# Antibody substitutions against chromosome 15 open reading frame 40

Our target is the protein chromosome 15 open reading frame 40: MPKKAGAASKGKNQSKEPERVPLPLGPVAVDAKGCVTIAIHAKPGSKQSAVTDLTSEAVNIAIAAPPTEGEANTELCRYLSKVLELRKSDVVLDKGGKSREKVVKLLASTTPEEILEKLKKEAEKE

We start from this antibody Fv, with each chain numbered sequentially: VH: QVQLVQSGAEVKKPGASVKVSCKAFGYTFTDGLMHWVRQAPGQGLEWVGWIWPYTGYKRYAQKFQGRVTMTRDTSISTAYMELSRLRSDDTAVYYCARVKPGTDLGLDSWGQGTMVTVSS VL: DIQMTQSPSSVSASVGDRVTIACQASQYISDNLNWYQQRPGKAPQLLIYKASSLWSGVPSRFSGSGSGTDFTLTINSLQPEDFATYYCQQDDSGPATFGGGTKLEIK

The two are predicted to dock like this:
Amino acid sequence: MPKKAGAASKGKNQSKEPERVPLPLGPVAVDAKGCVTIAIHAKPGSKQSAVTDLTSEAVNIAIAAPPTEGEANTELCRYLSKVLELRKSDVVLDKGGKSREKVVKLLASTTPEEILEKLKKEAEKE
Amino acid sequence: QVQLVQSGAEVKKPGASVKVSCKAFGYTFTDGLMHWVRQAPGQGLEWVGWIWPYTGYKRYAQKFQGRVTMTRDTSISTAYMELSRLRSDDTAVYYCARVKPGTDLGLDSWGQGTMVTVSS
Amino acid sequence: DIQMTQSPSSVSASVGDRVTIACQASQYISDNLNWYQQRPGKAPQLLIYKASSLWSGVPSRFSGSGSGTDFTLTINSLQPEDFATYYCQQDDSGPATFGGGTKLEIK
Repeated sequence: MPKKAGAASKGKNQSKEPERVPLPLGPVAVDAKGCVTIAIHAKPGSKQSAVTDLTSEAVNIAIAAPPTEGEANTELCRYLSKVLELRKSDVVLDKGGKSREKVVKLLASTTPEEILEKLKKEAEKE
Repeated sequence: QVQLVQSGAEVKKPGASVKVSCKAFGYTFTDGLMHWVRQAPGQGLEWVGWIWPYTGYKRYAQKFQGRVTMTRDTSISTAYMELSRLRSDDTAVYYCARVKPGTDLGLDSWGQGTMVTVSS
Repeated sequence: DIQMTQSPSSVSASVGDRVTIACQASQYISDNLNWYQQRPGKAPQLLIYKASSLWSGVPSRFSGSGSGTDFTLTINSLQPEDFATYYCQQDDSGPATFGGGTKLEIK
């Protein structure tokens, strides 16, 4: 039975396109519209909203709202708009309305690097 | 007024390469993605890939992986798409198109298209 | 890869008719669905984004609906200038894939 050939082995020593930058940048990425997205692991029912940690998969956010999806989602977007210095209308919940695993989309002209830097800075506040 | 202006039509033989250009006017070229979409005669639209001029990030449709290279020159606000090892079924109009940066729109601005004909 | 199935592939209708075009995604895409109009010999033009929002300058006889996997473009009171091919496109994730198109012929 034929196997997938490693015929592309000639490219092993070829230089990569020097302008390629790896995606994703941890929990921060870009979608097909060019919008920056943030993967969130949400923890509602906290005393105050905070970025608690950044992992390779998600930004862990404590949410100062009851663990009802509507209130937690609203507080998440409000809190992130403050942290990211964006208008509340520019921070929208894209996925995960009923889940602790959420994706927020930013309707602003920004970069994954700028957003990741702001989230890291916020996570360092104690 | 946003405008995307593409290079002229090309006639190529099988096995050759083609490089199509797309020059952007009326917005900040680096702020959003530039998409490439092709359309064979009498056929539908086929997404080829995108490049983000600011970062150089790219995504290609799996079908074109290994044959397409997208680049840009930010100093002249121009995106490029190069397709190698051309076959007759690569005959198509190639469009550049973009989403208005910072919005949740679709592809709201399109180039005029570049006809690429591959024939023996 | 998300596959977009568009139906019908063609339709003939008279001026004044109501026409409905369907688009189905192979997986959940929320409302990340756009519609484009392409007149013969021209580049495509954005009609609708986010499933139901009309792009600037698009006449109100065009409307979009749907969410999840099933989407509809409706043209109320068809006009002669609506002779064109219509494409849906998802931009939820991965490649930004298009439907196969629907050619609208006006009798």

All the structures and binding effects we discuss are model predictions, so please don't take them as experimental findings.

## 1. Heavy L105I

With heavy L105I in place, predicted binding falls relative to the starting design. Heavy Leu105, in CDR-H3, hydrogen bonds through its backbone to target Lys33, and the mutant finds no reliable binding position. Isoleucine has the same backbone but branches closer to it, which may disturb the loop's shape. The starting design remains the current lead.

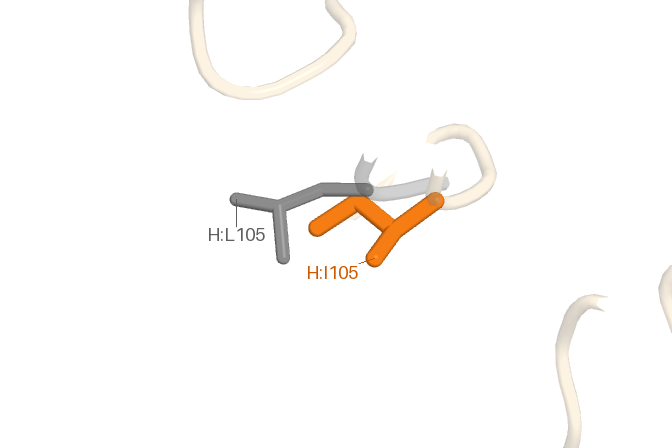
Here is heavy L105I, with the old side chain gray and the new one orange; target residues, blue in these close-ups, are too distant to appear. The close-ups each come from a single predicted structure, whose polar contacts are dashed; some don't hold up in repeat predictions, and the text doesn't count them.

## 2. Heavy G102I

If the binder undergoes heavy G102I, its complex with the target is expected to form less readily. Heavy Gly102, also in CDR-H3, just brushes target Leu107, Ala108 and Ser109. With isoleucine, no clear arrangement emerges. Perhaps the loop needs glycine's flexibility, or has no room for a side chain. We keep glycine.

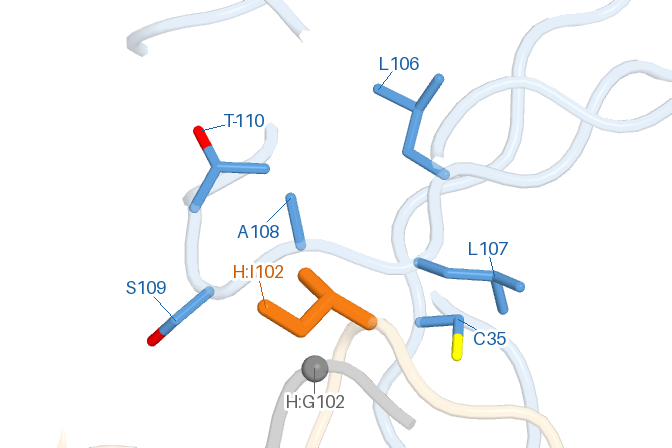
Heavy G102I is overlaid on the earlier pose, beside target Cys35 and Leu106 through Thr110.

## 3. Heavy V99Y

Modeling suggests that heavy V99Y, versus the current lead, greatly loosens binding. Heavy Val99, at the base of CDR-H3, rests against target Lys33, whereas the mutant cannot be placed with any certainty. A small hydrophobic group suits the hydrocarbon stem of a lysine, and a tyrosine ring probably crowds it. Valine stays.

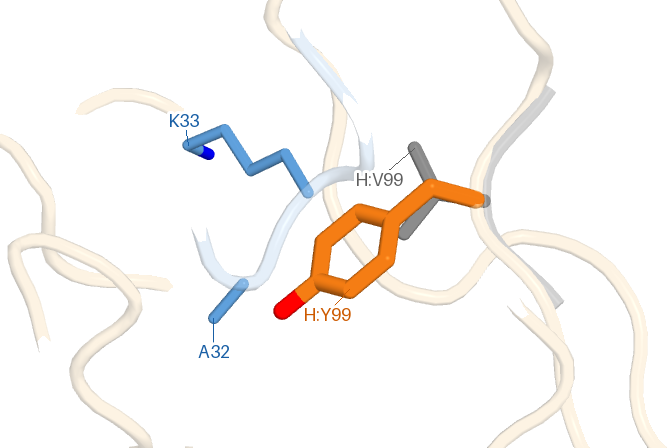
Heavy V99Y is laid onto the earlier pose, with target Ala32 and Lys33.

## 4. Heavy Y57K and light G94L

Now the binder is altered by heavy Y57K and light G94L. Its predicted grip on the target tightens. In CDR-H2, heavy Tyr57 lies against target Pro22 and Leu23 and hydrogen bonds to target Glu113. Lysine trades those contacts for a salt bridge to that helical glutamate. In CDR-L3, light Gly94 only grazes target Ala32, while leucine offers it a real hydrophobic surface.

The binder also shifts. The backbone of heavy Asp31 gains a hydrogen bond to target Ser109, and light Ser30 meets target Lys95. Meanwhile, heavy His35 loses its bond to the backbone of target Ala32, and heavy Trp52 leaves target Val30 and Pro112. We cannot credit either substitution alone, and both go forward in the current lead.

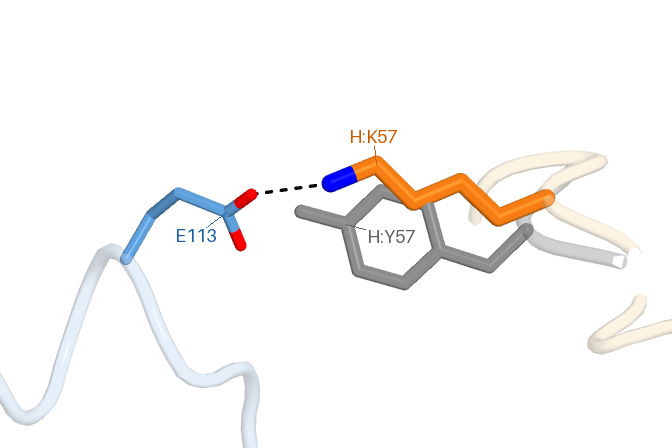
Heavy Y57K appears with target Glu113, the old binder laid onto the new pose.

## 5. Heavy D31N

If heavy D31N is applied, predicted binding goes down sharply. Heavy Asp31, in CDR-H1, makes that backbone hydrogen bond to target Ser109, and the mutant has no dependable fit. Asparagine removes a negative charge but could make the same bond, so the contacts don't explain this loss. We keep aspartate.

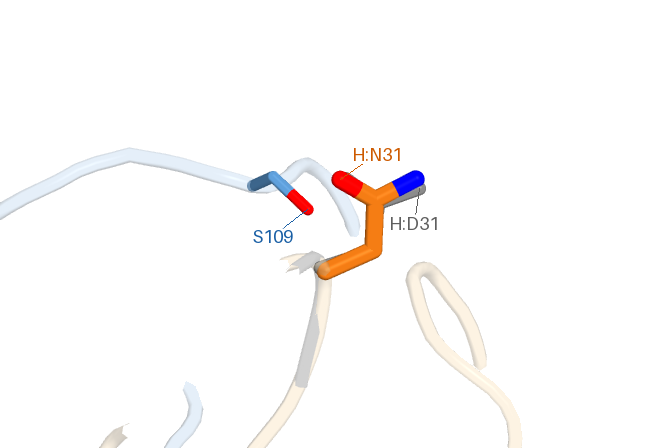
Heavy D31N is superimposed on the earlier pose, next to target Ser109.

## 6. Heavy W52N

Next, heavy W52N in CDR-H2: it strengthens predicted binding. Heavy Trp52 leans on target Thr110 and Thr111, while asparagine makes no lasting contact. The binder moves again, and heavy Asp31 loses its bond to target Ser109.

Those lost contacts don't explain a gain. One possibility is that removing a bulky ring lets the binder settle more comfortably against this polar loop. This mutant becomes the current lead.

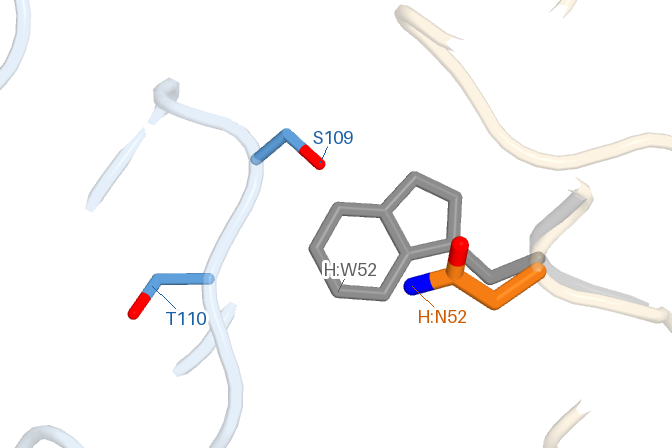
Heavy W52N is shown near target Ser109 and Thr110, the old binder overlaid on the new pose.

## 7. Heavy P101F

With heavy P101F in place, predicted binding rises. Heavy Pro101, in CDR-H3, has no consistent partner, but phenylalanine lies against target Ala108 and Ser109. As the pose adjusts, CDR-H2 engages too: heavy Asn52 hydrogen bonds to target Ser109, heavy Thr55 meets target Thr111, and heavy Arg59 meets target Val30.

The broad ring plausibly covers small residues that proline cannot reach, and losing proline may also relax the loop. We carry this substitution into the current lead.

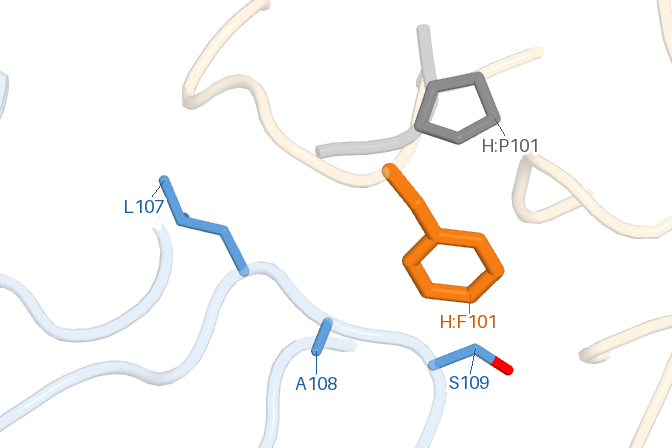
Heavy P101F appears with target Leu107, Ala108 and Ser109, the old binder laid onto the new pose.

## 8. Heavy G102M and light D31W

If the binder undergoes heavy G102M and light D31W, the complex is predicted to form far less readily. Heavy Gly102 now shares a backbone-to-backbone hydrogen bond with target Leu107. Light Asp31, in CDR-L1, sits near the similarly charged target Asp94.

You might expect removing that repulsion to help, but the mutant has no well-defined pose. Methionine may obstruct the close backbone approach, consistent with the isoleucine result, though the bulky tryptophan could also be responsible. We keep neither.

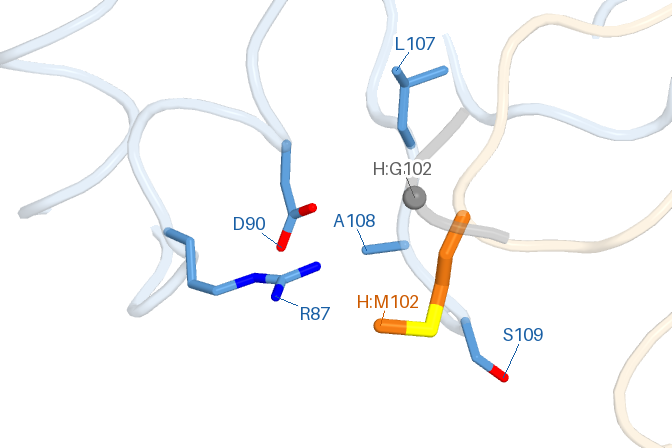
Heavy G102M is drawn among target Arg87, Asp90, Leu107, Ala108 and Ser109.

## 9. Light D91Y and light L94H

Modeling suggests that light D91Y with light L94H greatly loosens binding compared with the current lead. In CDR-L3, light Asp91 touches target Ala32 and holds target Lys33 through packing, a salt bridge and a hydrogen bond between backbones. Light Leu94 now covers target Val30, Asp31 and Ala32.

The mutant does not dock convincingly. One substitution removes a complementary charge and the other makes a hydrophobic contact more polar, so either could hurt. Both are set aside.

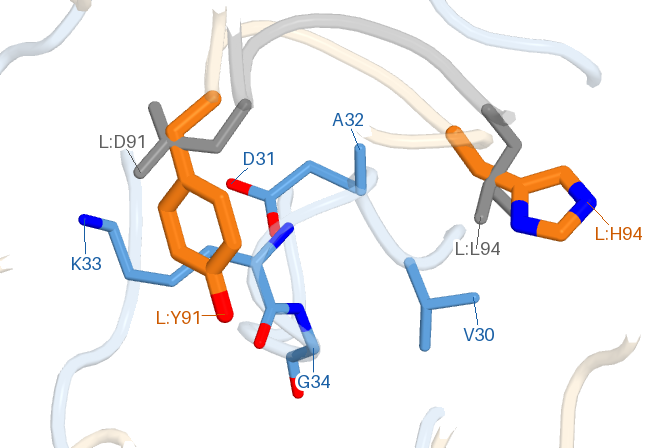
Light D91Y and L94H are overlaid on the earlier pose, along target Val30 through Gly34.

## 10. Heavy T103S and light N32D

Here the binder is altered by heavy T103S and light N32D. Its computed grip is much looser. Heavy Thr103, in CDR-H3, only skims target Leu107, while light Asn32, in CDR-L1, hydrogen bonds to both target Asp94 and Lys105. The mutant's placement is uncertain.

A neutral amide can serve an acid and a base together, whereas aspartate would probably repel target Asp94. That is a plausible cause, but we cannot exclude the serine. The current lead stands.

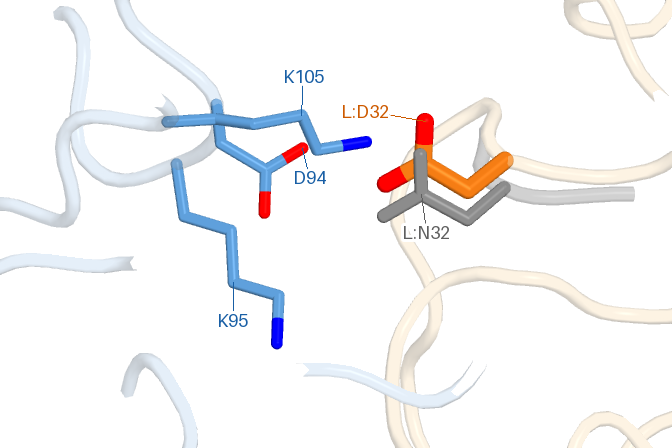
Light N32D is laid onto the earlier pose, with target Asp94, Lys95 and Lys105.

## 11. Light L94R

If light L94R is applied, binding is expected to go down steeply. Leucine's fit across target Val30, Asp31 and Ala32 gives way to an unresolved complex. Despite the nearby acid, this patch seems to prefer a moderately sized hydrophobic group to a long, charged one. That reading also fits the paired changes involving glycine and histidine here. Leucine stays.

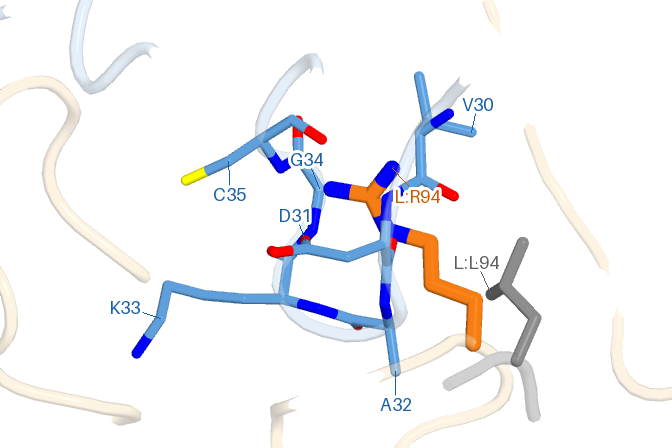
Light L94R is superimposed on the earlier pose, beside target Val30 through Cys35.

## 12. Heavy N52D and heavy F101L

Now take heavy N52D with heavy F101L: the pair greatly weakens predicted binding. Aspartate loses asparagine's hydrogen bond to target Ser109 and finds no stable replacement. Leucine gives up phenylalanine's contact with target Ala108 and Ser109 and scarcely reaches target Gly34.

The binder shifts, and heavy Leu33 slides from target Gly34 to Lys33. Light Ser30 and Asn32 gain hydrogen bonds to target Asp94 and Lys33, respectively, but heavy His35 loses its hold on that lysine. The new contacts apparently cannot repay the losses. We can't separate the two substitutions, and keep neither.

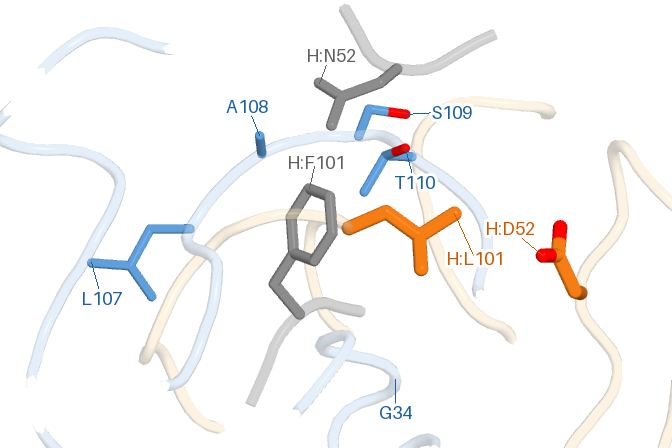
Heavy F101L and N52D appear with target Gly34 and Leu107 through Thr110.

## 13. Light A96I

With light A96I in place, predicted binding falls a long way. Light Ala96, in CDR-L3, makes only glancing contact with target Ala32, and the mutant has no trustworthy pose. A faint contact need not mean spare room: isoleucine may crowd the target or neighboring antibody loops. We retain alanine.

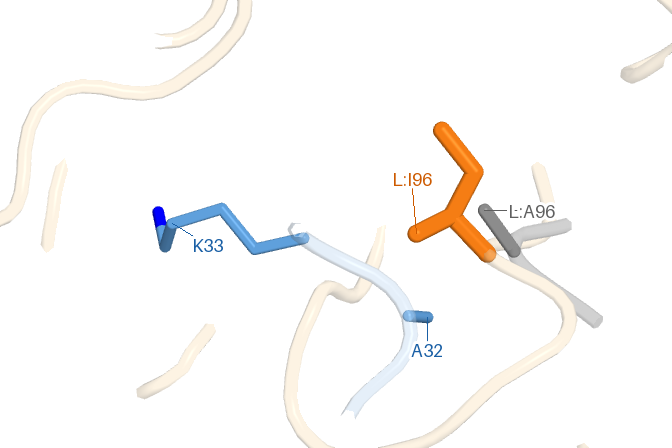
Light A96I is overlaid on the earlier pose, near target Ala32 and Lys33.

## 14. Light D91L

If the binder undergoes light D91L, the modeled complex forms far less readily. This time light Asp91 changes alone, and again no clear binding position emerges. Leucine is roughly similar in shape but cannot form the salt bridge to target Lys33. Together with the tyrosine mutant, this suggests that the negative charge matters. Aspartate stays.

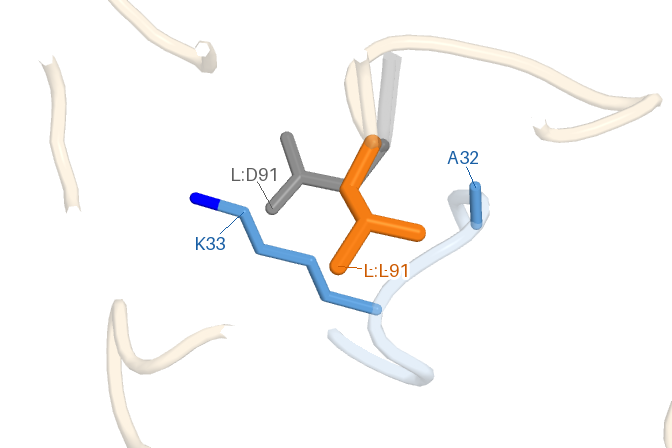
Light D91L is shown with target Ala32 and Lys33.

## 15. Light D92Y

Modeling suggests that light D92Y, versus the current lead, loosens binding severely. Light Asp92, in CDR-L3, lies near the negative target Asp94 but forms a salt bridge with target Lys95. The mutant cannot be reliably positioned. Presumably the bridge outweighs the repulsion, or the ring is too large. We keep aspartate.

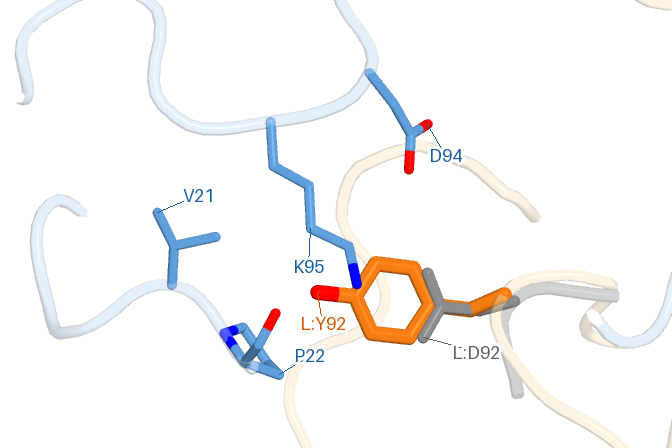
Light D92Y is laid onto the earlier pose, with target Val21, Pro22, Asp94 and Lys95.

## What this target wants

The best design is mutant 7, which carries heavy W52N, Y57K and P101F with light G94L, and is predicted to bind far better than the start.

Here is its sequence: VH: QVQLVQSGAEVKKPGASVKVSCKAFGYTFTDGLMHWVRQAPGQGLEWVGWINPYTGKKRYAQKFQGRVTMTRDTSISTAYMELSRLRSDDTAVYYCARVKFGTDLGLDSWGQGTMVTVSS VL: DIQMTQSPSSVSASVGDRVTIACQASQYISDNLNWYQQRPGKAPQLLIYKASSLWSGVPSRFSGSGSGTDFTLTINSLQPEDFATYYCQQDDSLPATFGGGTKLEIK

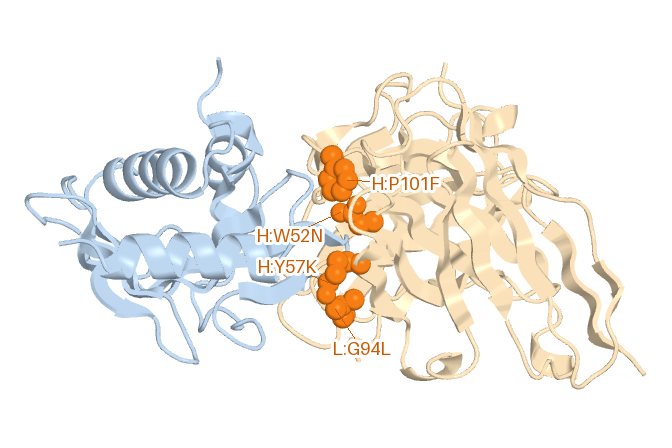
The whole final complex shows the target in pale blue, the binder in pale orange and the substituted side chains as orange spheres.

The predictions favor an interface built around target Lys33. Two acids, light Asp91 and heavy Asp104, pair with its charge, while heavy His35, the compact heavy Val99 and the backbone of heavy Leu105 surround it. Next door, target Val30 through Ala32 appears to suit the hydrophobic light Leu94.

Along target Leu107 through Thr111, they favor an aromatic ring at heavy 101, glycine at heavy 102 and a small neutral amide at heavy 52. Heavy Lys57 ends up against target Thr111, without its earlier salt bridge. At the target's charged patch, they favor light Asn32 linking target Asp94 and Lys105, and an acid at light 92 for target Lys95.

They argue against neutralizing light Asp91, light Asp92 or heavy Asp31, placing a positive charge at light 94, or swapping heavy Leu105 for isoleucine. And they disfavor extra bulk at heavy 99, heavy 102 and light 96, where small residues seem to let the two proteins come close.